# An antibody Fv against PTS sugar transporter subunit IIB

The surface covered by this Fv was a patch of short helical stretches and neighboring loops on PTS sugar transporter subunit IIB from Gammaproteobacteria. All structures here were generated by a model, and all binding effects were computed from them rather than measured.

Target: MNKILLVCAAGMSTSMLMKRMKDYACSIGHESVIEAHGVDVLKDVIAKYDVVLVAPQIRFKLAEIQKLAEMHGKKSDAINPLQYGAMNGEKVYQQAIDLISSK

Starting Fv: VH: QVQLVQSGAEVKKPGASVKVSCKASGYTFTRYFYSWVRQAPGQGLEWMGVIQTDGDTYYAQKLQGRVTMTTDTSTSTAYMELRSLRSDDTAVYYCARLDTLYMGVWGQGTTVTVSS VL: DIQMTQSPSSLSASVGDRVTITCRASEDIFDMLSWYQQKPGKAPKLLIYAADNLHTGVPSRFSGSGSGTDFTLTISSLQPEDFATYYCQQEPYPSTFGQGTKLEIK

Co-folded model of the target and the binder:
Amino acid sequence: MNKILLVCAAGMSTSMLMKRMKDYACSIGHESVIEAHGVDVLKDVIAKYDVVLVAPQIRFKLAEIQKLAEMHGKKSDAINPLQYGAMNGEKVYQQAIDLISSK
Amino acid sequence: QVQLVQSGAEVKKPGASVKVSCKASGYTFTRYFYSWVRQAPGQGLEWMGVIQTDGDTYYAQKLQGRVTMTTDTSTSTAYMELRSLRSDDTAVYYCARLDTLYMGVWGQGTTVTVSS
Amino acid sequence: DIQMTQSPSSLSASVGDRVTITCRASEDIFDMLSWYQQKPGKAPKLLIYAADNLHTGVPSRFSGSGSGTDFTLTISSLQPEDFATYYCQQEPYPSTFGQGTKLEIK
Repeated sequence: MNKILLVCAAGMSTSMLMKRMKDYACSIGHESVIEAHGVDVLKDVIAKYDVVLVAPQIRFKLAEIQKLAEMHGKKSDAINPLQYGAMNGEKVYQQAIDLISSK
Repeated sequence: QVQLVQSGAEVKKPGASVKVSCKASGYTFTRYFYSWVRQAPGQGLEWMGVIQTDGDTYYAQKLQGRVTMTTDTSTSTAYMELRSLRSDDTAVYYCARLDTLYMGVWGQGTTVTVSS
Repeated sequence: DIQMTQSPSSLSASVGDRVTITCRASEDIFDMLSWYQQKPGKAPKLLIYAADNLHTGVPSRFSGSGSGTDFTLTISSLQPEDFATYYCQQEPYPSTFGQGTKLEIK
């Protein structure tokens, strides 16, 4: 089971992207948990997840978020901005899986 | 005083190209993406595409192959070039700054007239 | 591409009226819809993003609602400066606009 955290800004809509990621995961037989949280609660929840993807709107906090993820042994990166803009659930899900598998 | 200031009006013949500039001021140019939207006389808004400051683009399918969007980070300027102009490309061309996927800051528009 | 259909195409109203404009998407866009106001000879101006979030500086008489395929822009008490054309936009790429709703003084 893959546990993917999307870190987003307050008021940011992630429902379409998460739905499309879940649908793709299901279509390839993956059991996955995909959830979104604001950066303000990240410390409290990060331990539950395998990988952290950072929304483009808060990319300026990427270094800070990556440092926190590393302290918990988690991989992290910014969501590809064009794939976010297109709501490309397949590509964003694959980005998360590639990070989980990286050394 | 965030603003986008576009280049002046242009008159072109069919088959020519036009390149419109959009100069940003009052903020960090590279933190945002830029969209172009056009509006033919008496018509609605038509989305043309988006560019990231690293050069990645997503174009409206109708314009694929005829449009090129670029940026110059040293001058904080976005550009849109439309080639092989036709009379139905006559429009006001707007640049807009994307905060997320919505356009919170707009240029004043550039009128492009294509006539024989 | 996702088609956006606005209703009505045009509308006459008086100052003080409550005005409702609708927008329908050809497929589920969740809450990823924005509304713009445009006056003649001017660039569009953002009013509402993500279906119901009022953009900074926009008067509170403007509100948005809806999710899925059906969305509404409401002006609770029409002011003289609100006579304009209104557009909805589905936000994801490739983005598309509704055809516009022209709001005229009665």

Numbering runs sequentially along each chain. Binder residues carry VH or VL, and the rest belong to the target.

## CDR-L1 and the S13 loop

Trial 1 was VL D31Y, replacing an aspartate that hydrogen-bonded to S13. Between the starting design and this variant, the predicted better binder was the starting design. The tyrosine rested against S13 without the hydrogen bond, probably a poor trade beside a small polar residue.

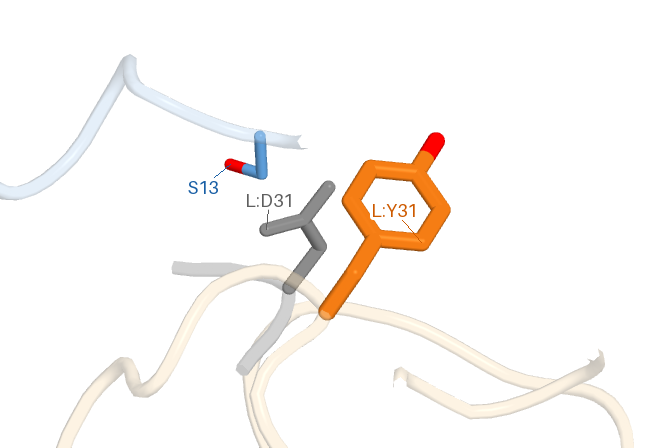
VL D31Y beside S13, with the old side chain in gray, the new one in orange and the target in blue. These views use one predicted model apiece and draw its polar contacts as dashes; the discussion ignores those that don't recur across predictions.

Trial 2 changed the same hydrogen-bonding aspartate with VL D31I. Predicted affinity was far lower, and the model could not place the Fv with confidence. As with tyrosine, a bulky hydrophobic group seemed ill-suited to this spot.

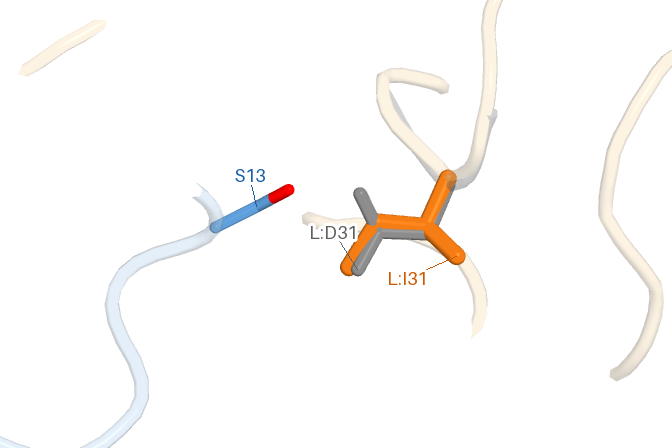
VL D31I near S13, with the variant laid onto the earlier design's pose.

Trial 3, VL M32K, replaced a methionine lying against M16 and M87. The model said this strengthened the interface, and the variant became the running best. The lysine still touched M16 and donated a hydrogen bond to the S13 backbone, while VL D31 lost its own bond to S13. Lysine probably fitted because it offers a hydrocarbon stem for the methionine and a polar tip for the loop.

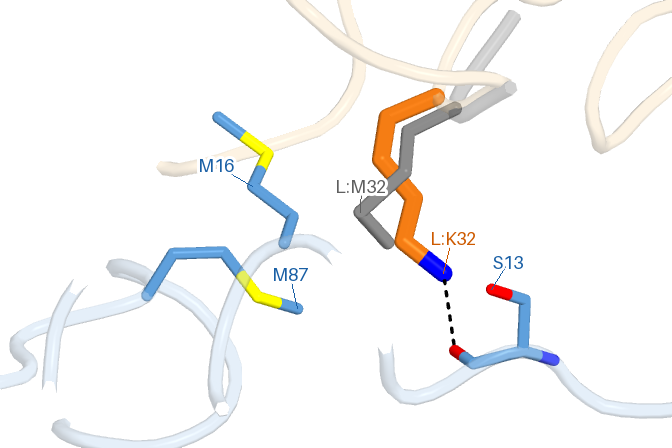
VL M32K with S13, M16 and M87.

## CDR-H2 and CDR-L3 around L82

Trial 4 was VH D56E, at an aspartate that leaned on L82. The swap was predicted to leave an about equally good binder, and it was not kept. Glutamate preserved both the contact and the negative charge.

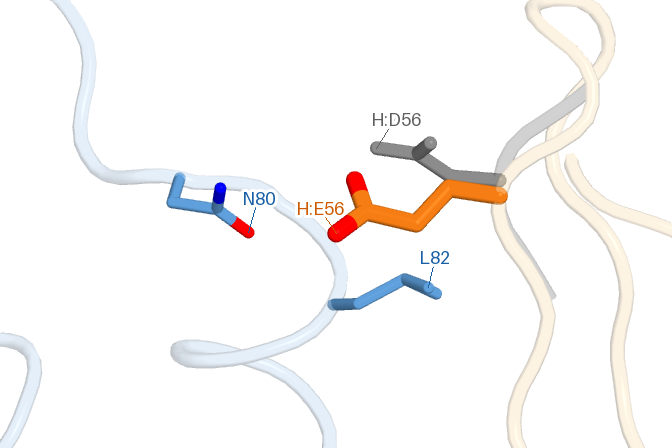
VH D56E with N80 and L82.

Trial 5, VL Y93A, removed a ring from a residue that lay across L82, G85 and A86 and shared a backbone-to-backbone hydrogen bond with G85. The complex showed severely impaired binding in the prediction, with no reliable docking arrangement. Alanine has the same backbone groups, so the missing ring was the likely problem. Glycine and alanine leave a helix face flat, which suits an aromatic partner.

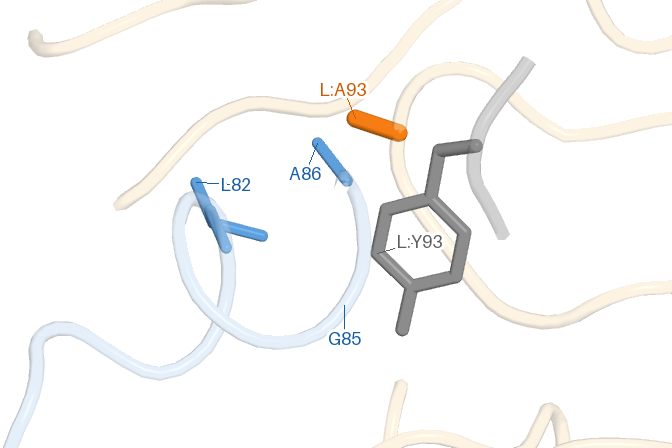
VL Y93A with L82, G85 and A86.

Trial 6 tried VH D56V on the aspartate beside L82. What came out was a steep decline in predicted binding. Valine still touched L82, VH Y58 shifted from A86 to L82, and VH R31 touched F60. These contacts did not clearly explain the drop, although the glutamate result suggested that an acidic side chain was preferred here.

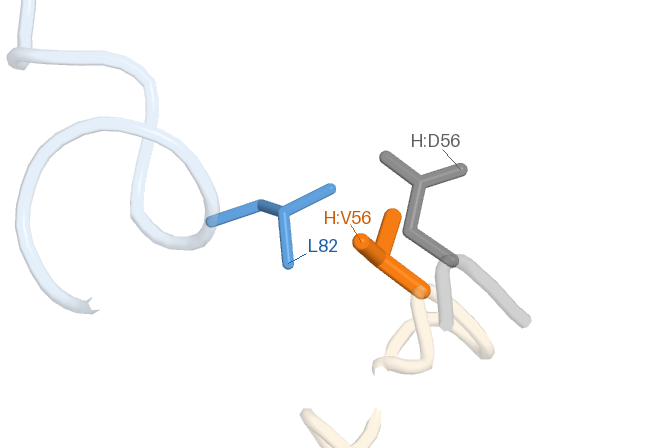
VH D56V beside L82.

Trial 7 was VL Y93K, again replacing the tyrosine over L82, G85 and A86. Of the two designs, the running best was by far the better predicted binder. The variant had no dependable pose, suggesting that a flexible, charged chain could not stand in for a flat ring.

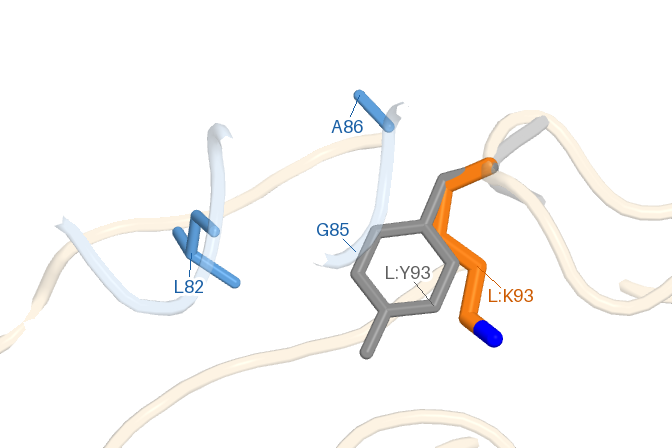
VL Y93K with L82, G85 and A86.

## CDR-H1 and the neighboring contacts

Trial 8 combined VH R31D/F33L. The arginine had no stable target contact in the running best, and the phenylalanine sat on P81. Predicted affinity was higher, so both substitutions were carried forward alongside VL M32K.

VH D31 made no stable contact either, while VH L33 settled against L82. VH Q52 gained a hydrogen bond to the L82 backbone and VH T100 reached P56, while VH D56 loosened from L82 and VL K32 from M16. The smaller leucine may have let the heavy chain seat differently, but the charge reversal could also have contributed, and neither was tested alone.

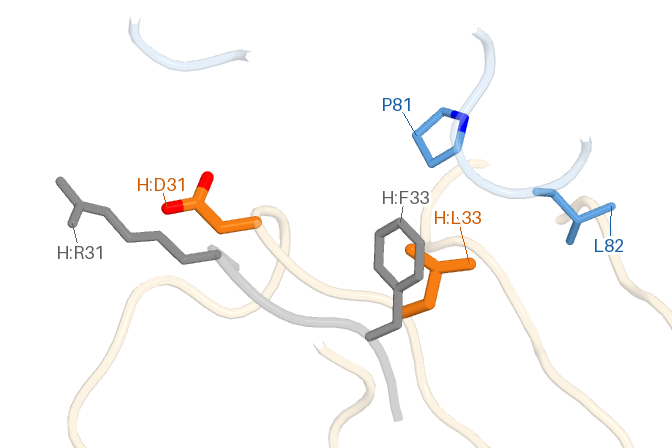
VH R31D/F33L with P81 and L82.

Trial 9, VH Y58R, replaced a tyrosine resting on A86. The model said the interface stayed about as strong, and the tyrosine was retained. Arginine only grazed A86, so that contact probably contributed little.

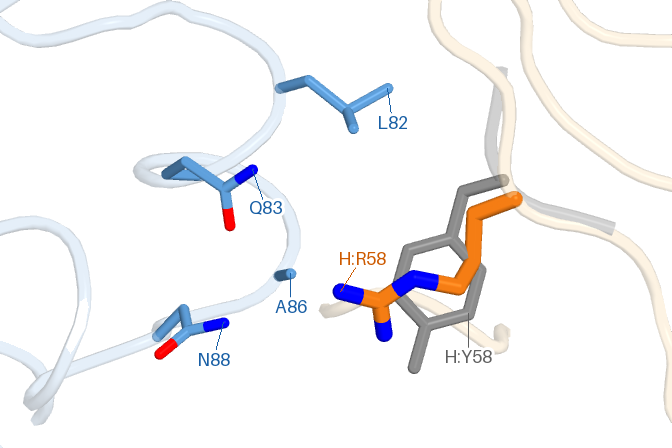
VH Y58R with L82, Q83, A86 and N88.

Trial 10 was VH D56F/VL K32R. The aspartate now only brushed L82, and the lysine bonded to the S13 backbone. Swapping in the pair left a much weaker predicted binder. Phenylalanine pressed on L82, while arginine kept the S13 bond and also touched M16, so these contacts did not explain the result. Losing the acid at VH 56 would fit the valine trial, but the two effects could not be separated.

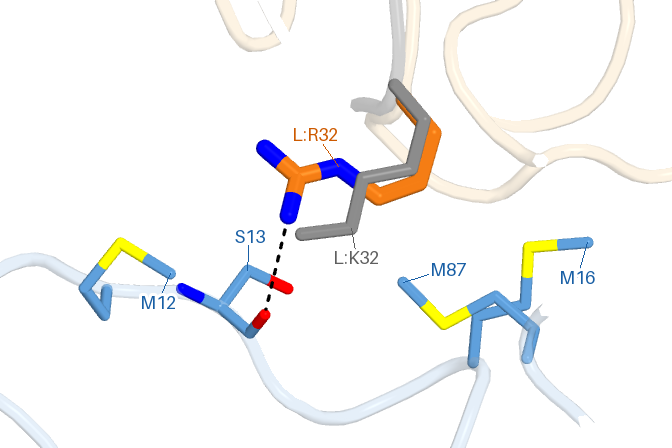
VL K32R with M12, S13, M16 and M87.

Trial 11 was VH Q52F/D56Q. The original glutamine lay against L82 and bonded to its backbone, with the aspartate at the fringe of the same residue. Afterward, the modelled complex showed badly impaired binding. VH F52 touched P81 and L82 but could not form the hydrogen bond, VH Q56 skimmed N80 and L82, and VH T100 left P56. The lost bond, the lost charge or both may have been responsible.

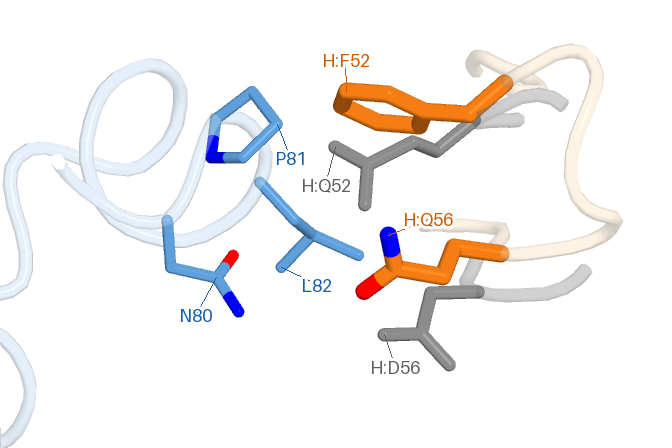
VH Q52F/D56Q with N80, P81 and L82.

## The two helical stretches

Trial 12 combined VL F30E/Y93Q. The phenylalanine had covered S15, M16 and K19, and the tyrosine L82, G85 and A86. The result was a decline in predicted binding. Glutamate formed hydrogen bonds to S13, S15 and the M16 backbone, and VH Q52 bonded to N80. VL Q93 kept its backbone bond and contact with G85 but lost L82 and A86. The new polar contacts may not have repaid that lost coverage, though neither substitution was isolated.

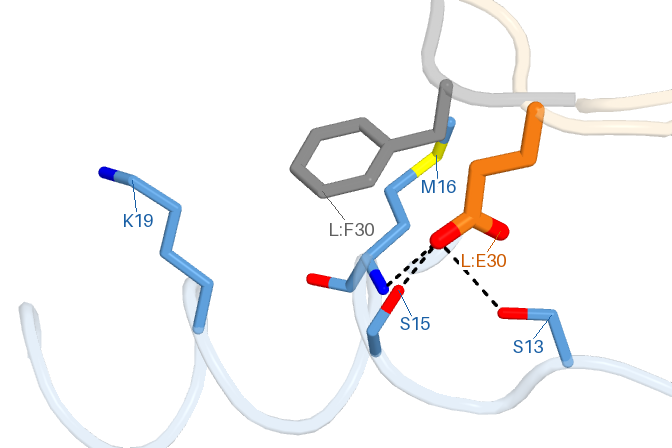
VL F30E with S13, S15, M16 and K19.

Trial 13, VH V50F, enlarged a valine that only just reached L82. The running best was predicted to bind far better than this variant. The ring contacted L82, but VH L33 and VL Y93 lost their hold on it and the VH Q52 backbone bond disappeared. The extra bulk probably crowded out these partners.

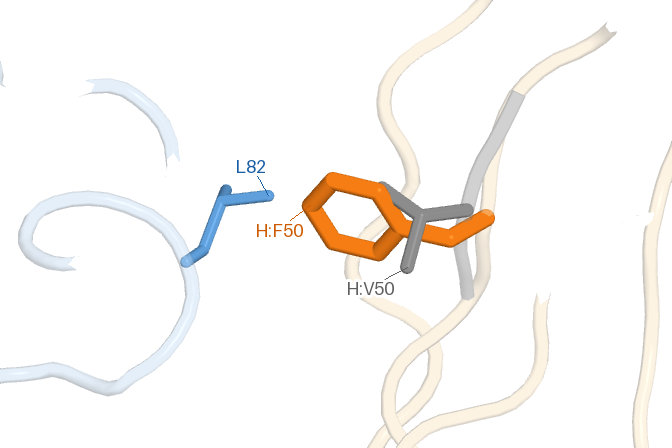
VH V50F beside L82.

Trial 14, VL F30A, trimmed the ring covering S15, M16 and K19. Predicted affinity was similar, and the substitution was not adopted. Alanine made only glancing contact with S13, S15 and M16, while VL D31 touched S13 and bonded to its backbone. Either that compensated or the ring had mattered little.

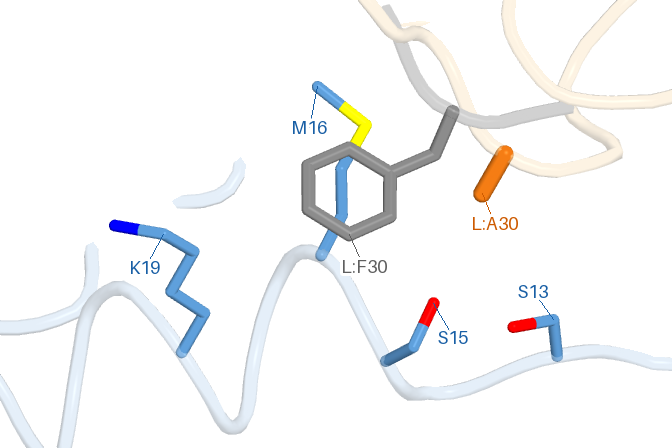
VL F30A with S13, S15, M16 and K19.

Trial 15 was VH L33F/VL Y93R, changing the leucine on L82 and the tyrosine over L82, G85 and A86. The model said this greatly weakened the interface, and it found no trustworthy pose. Earlier designs had docked with VH F33, so loss of the tyrosine was the likelier cause, though the reversion may have added to it.

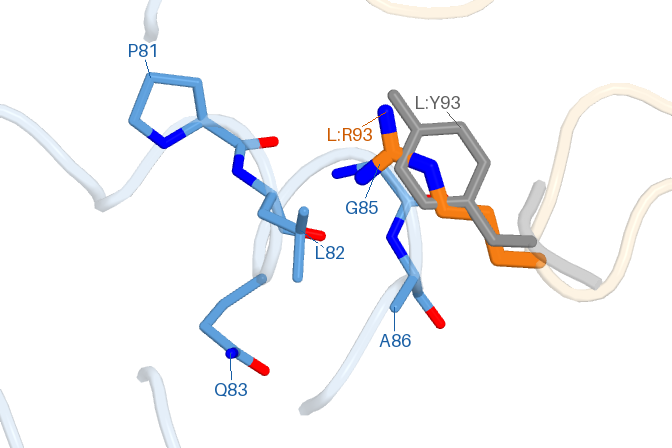
VL Y93R with P81, L82, Q83, G85 and A86, the variant laid onto the earlier design's pose.

Trial 16, VH T57S, altered a threonine in marginal contact with L82. The swap left an about equally good predicted binder and was not kept. Serine was just as peripheral, so the missing methyl group presumably had little to do.

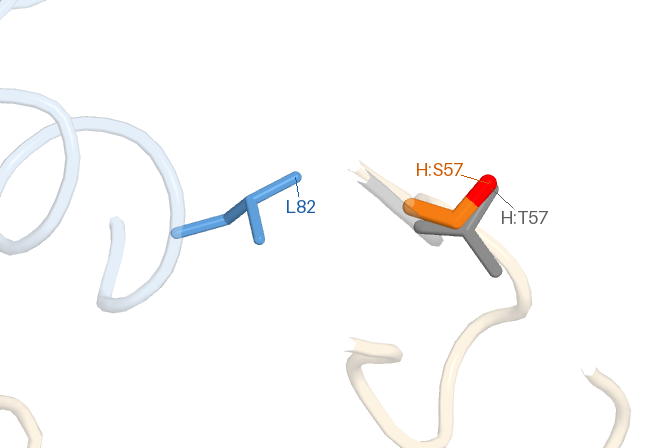
VH T57S beside L82.

## The whole interface

The best design overall came from trial 8 and carried VH R31D/F33L and VL M32K. It had a confidently modelled interface and was predicted to bind far better than the starting Fv.

Final Fv: VH: QVQLVQSGAEVKKPGASVKVSCKASGYTFTDYLYSWVRQAPGQGLEWMGVIQTDGDTYYAQKLQGRVTMTTDTSTSTAYMELRSLRSDDTAVYYCARLDTLYMGVWGQGTTVTVSS VL: DIQMTQSPSSLSASVGDRVTITCRASEDIFDKLSWYQQKPGKAPKLLIYAADNLHTGVPSRFSGSGSGTDFTLTISSLQPEDFATYYCQQEPYPSTFGQGTKLEIK

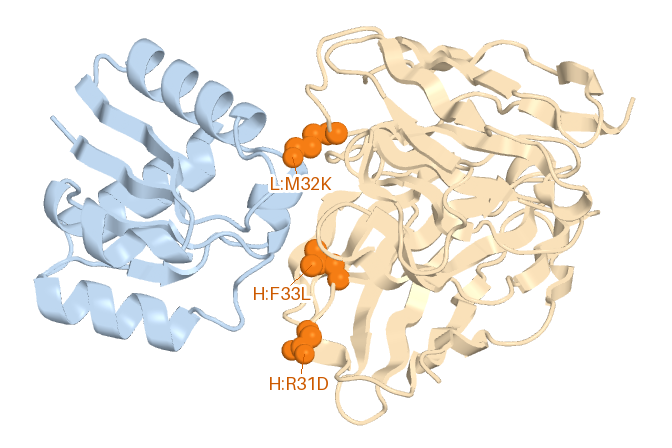
The final complex, with the target in pale blue, the binder in pale orange and the side chains that differ from the start as orange spheres.

The predictions favored keeping tyrosine at VL 93 across L82, G85 and A86, since every variant lacking it fared worse. Around L82, they favored a small VH V50, the hydrogen-bonding VH Q52, an acid at VH 56, and VH L33 as introduced together with VH D31. At the S13 loop, they favored aspartate at VL 31 and lysine at VL 32 as a donor to the backbone.

VH T100 on P56 and Y84, VH L101 on Y84, G85 and M87, and VL P92 on M16 and M87 completed the interface but were never varied. VL 30, VH 57 and VH 58 each tolerated the one substitution tried alone. The changes to avoid, by these predictions, were large hydrophobic groups at VL 31, crowding around L82, and removing the charge at VH 56.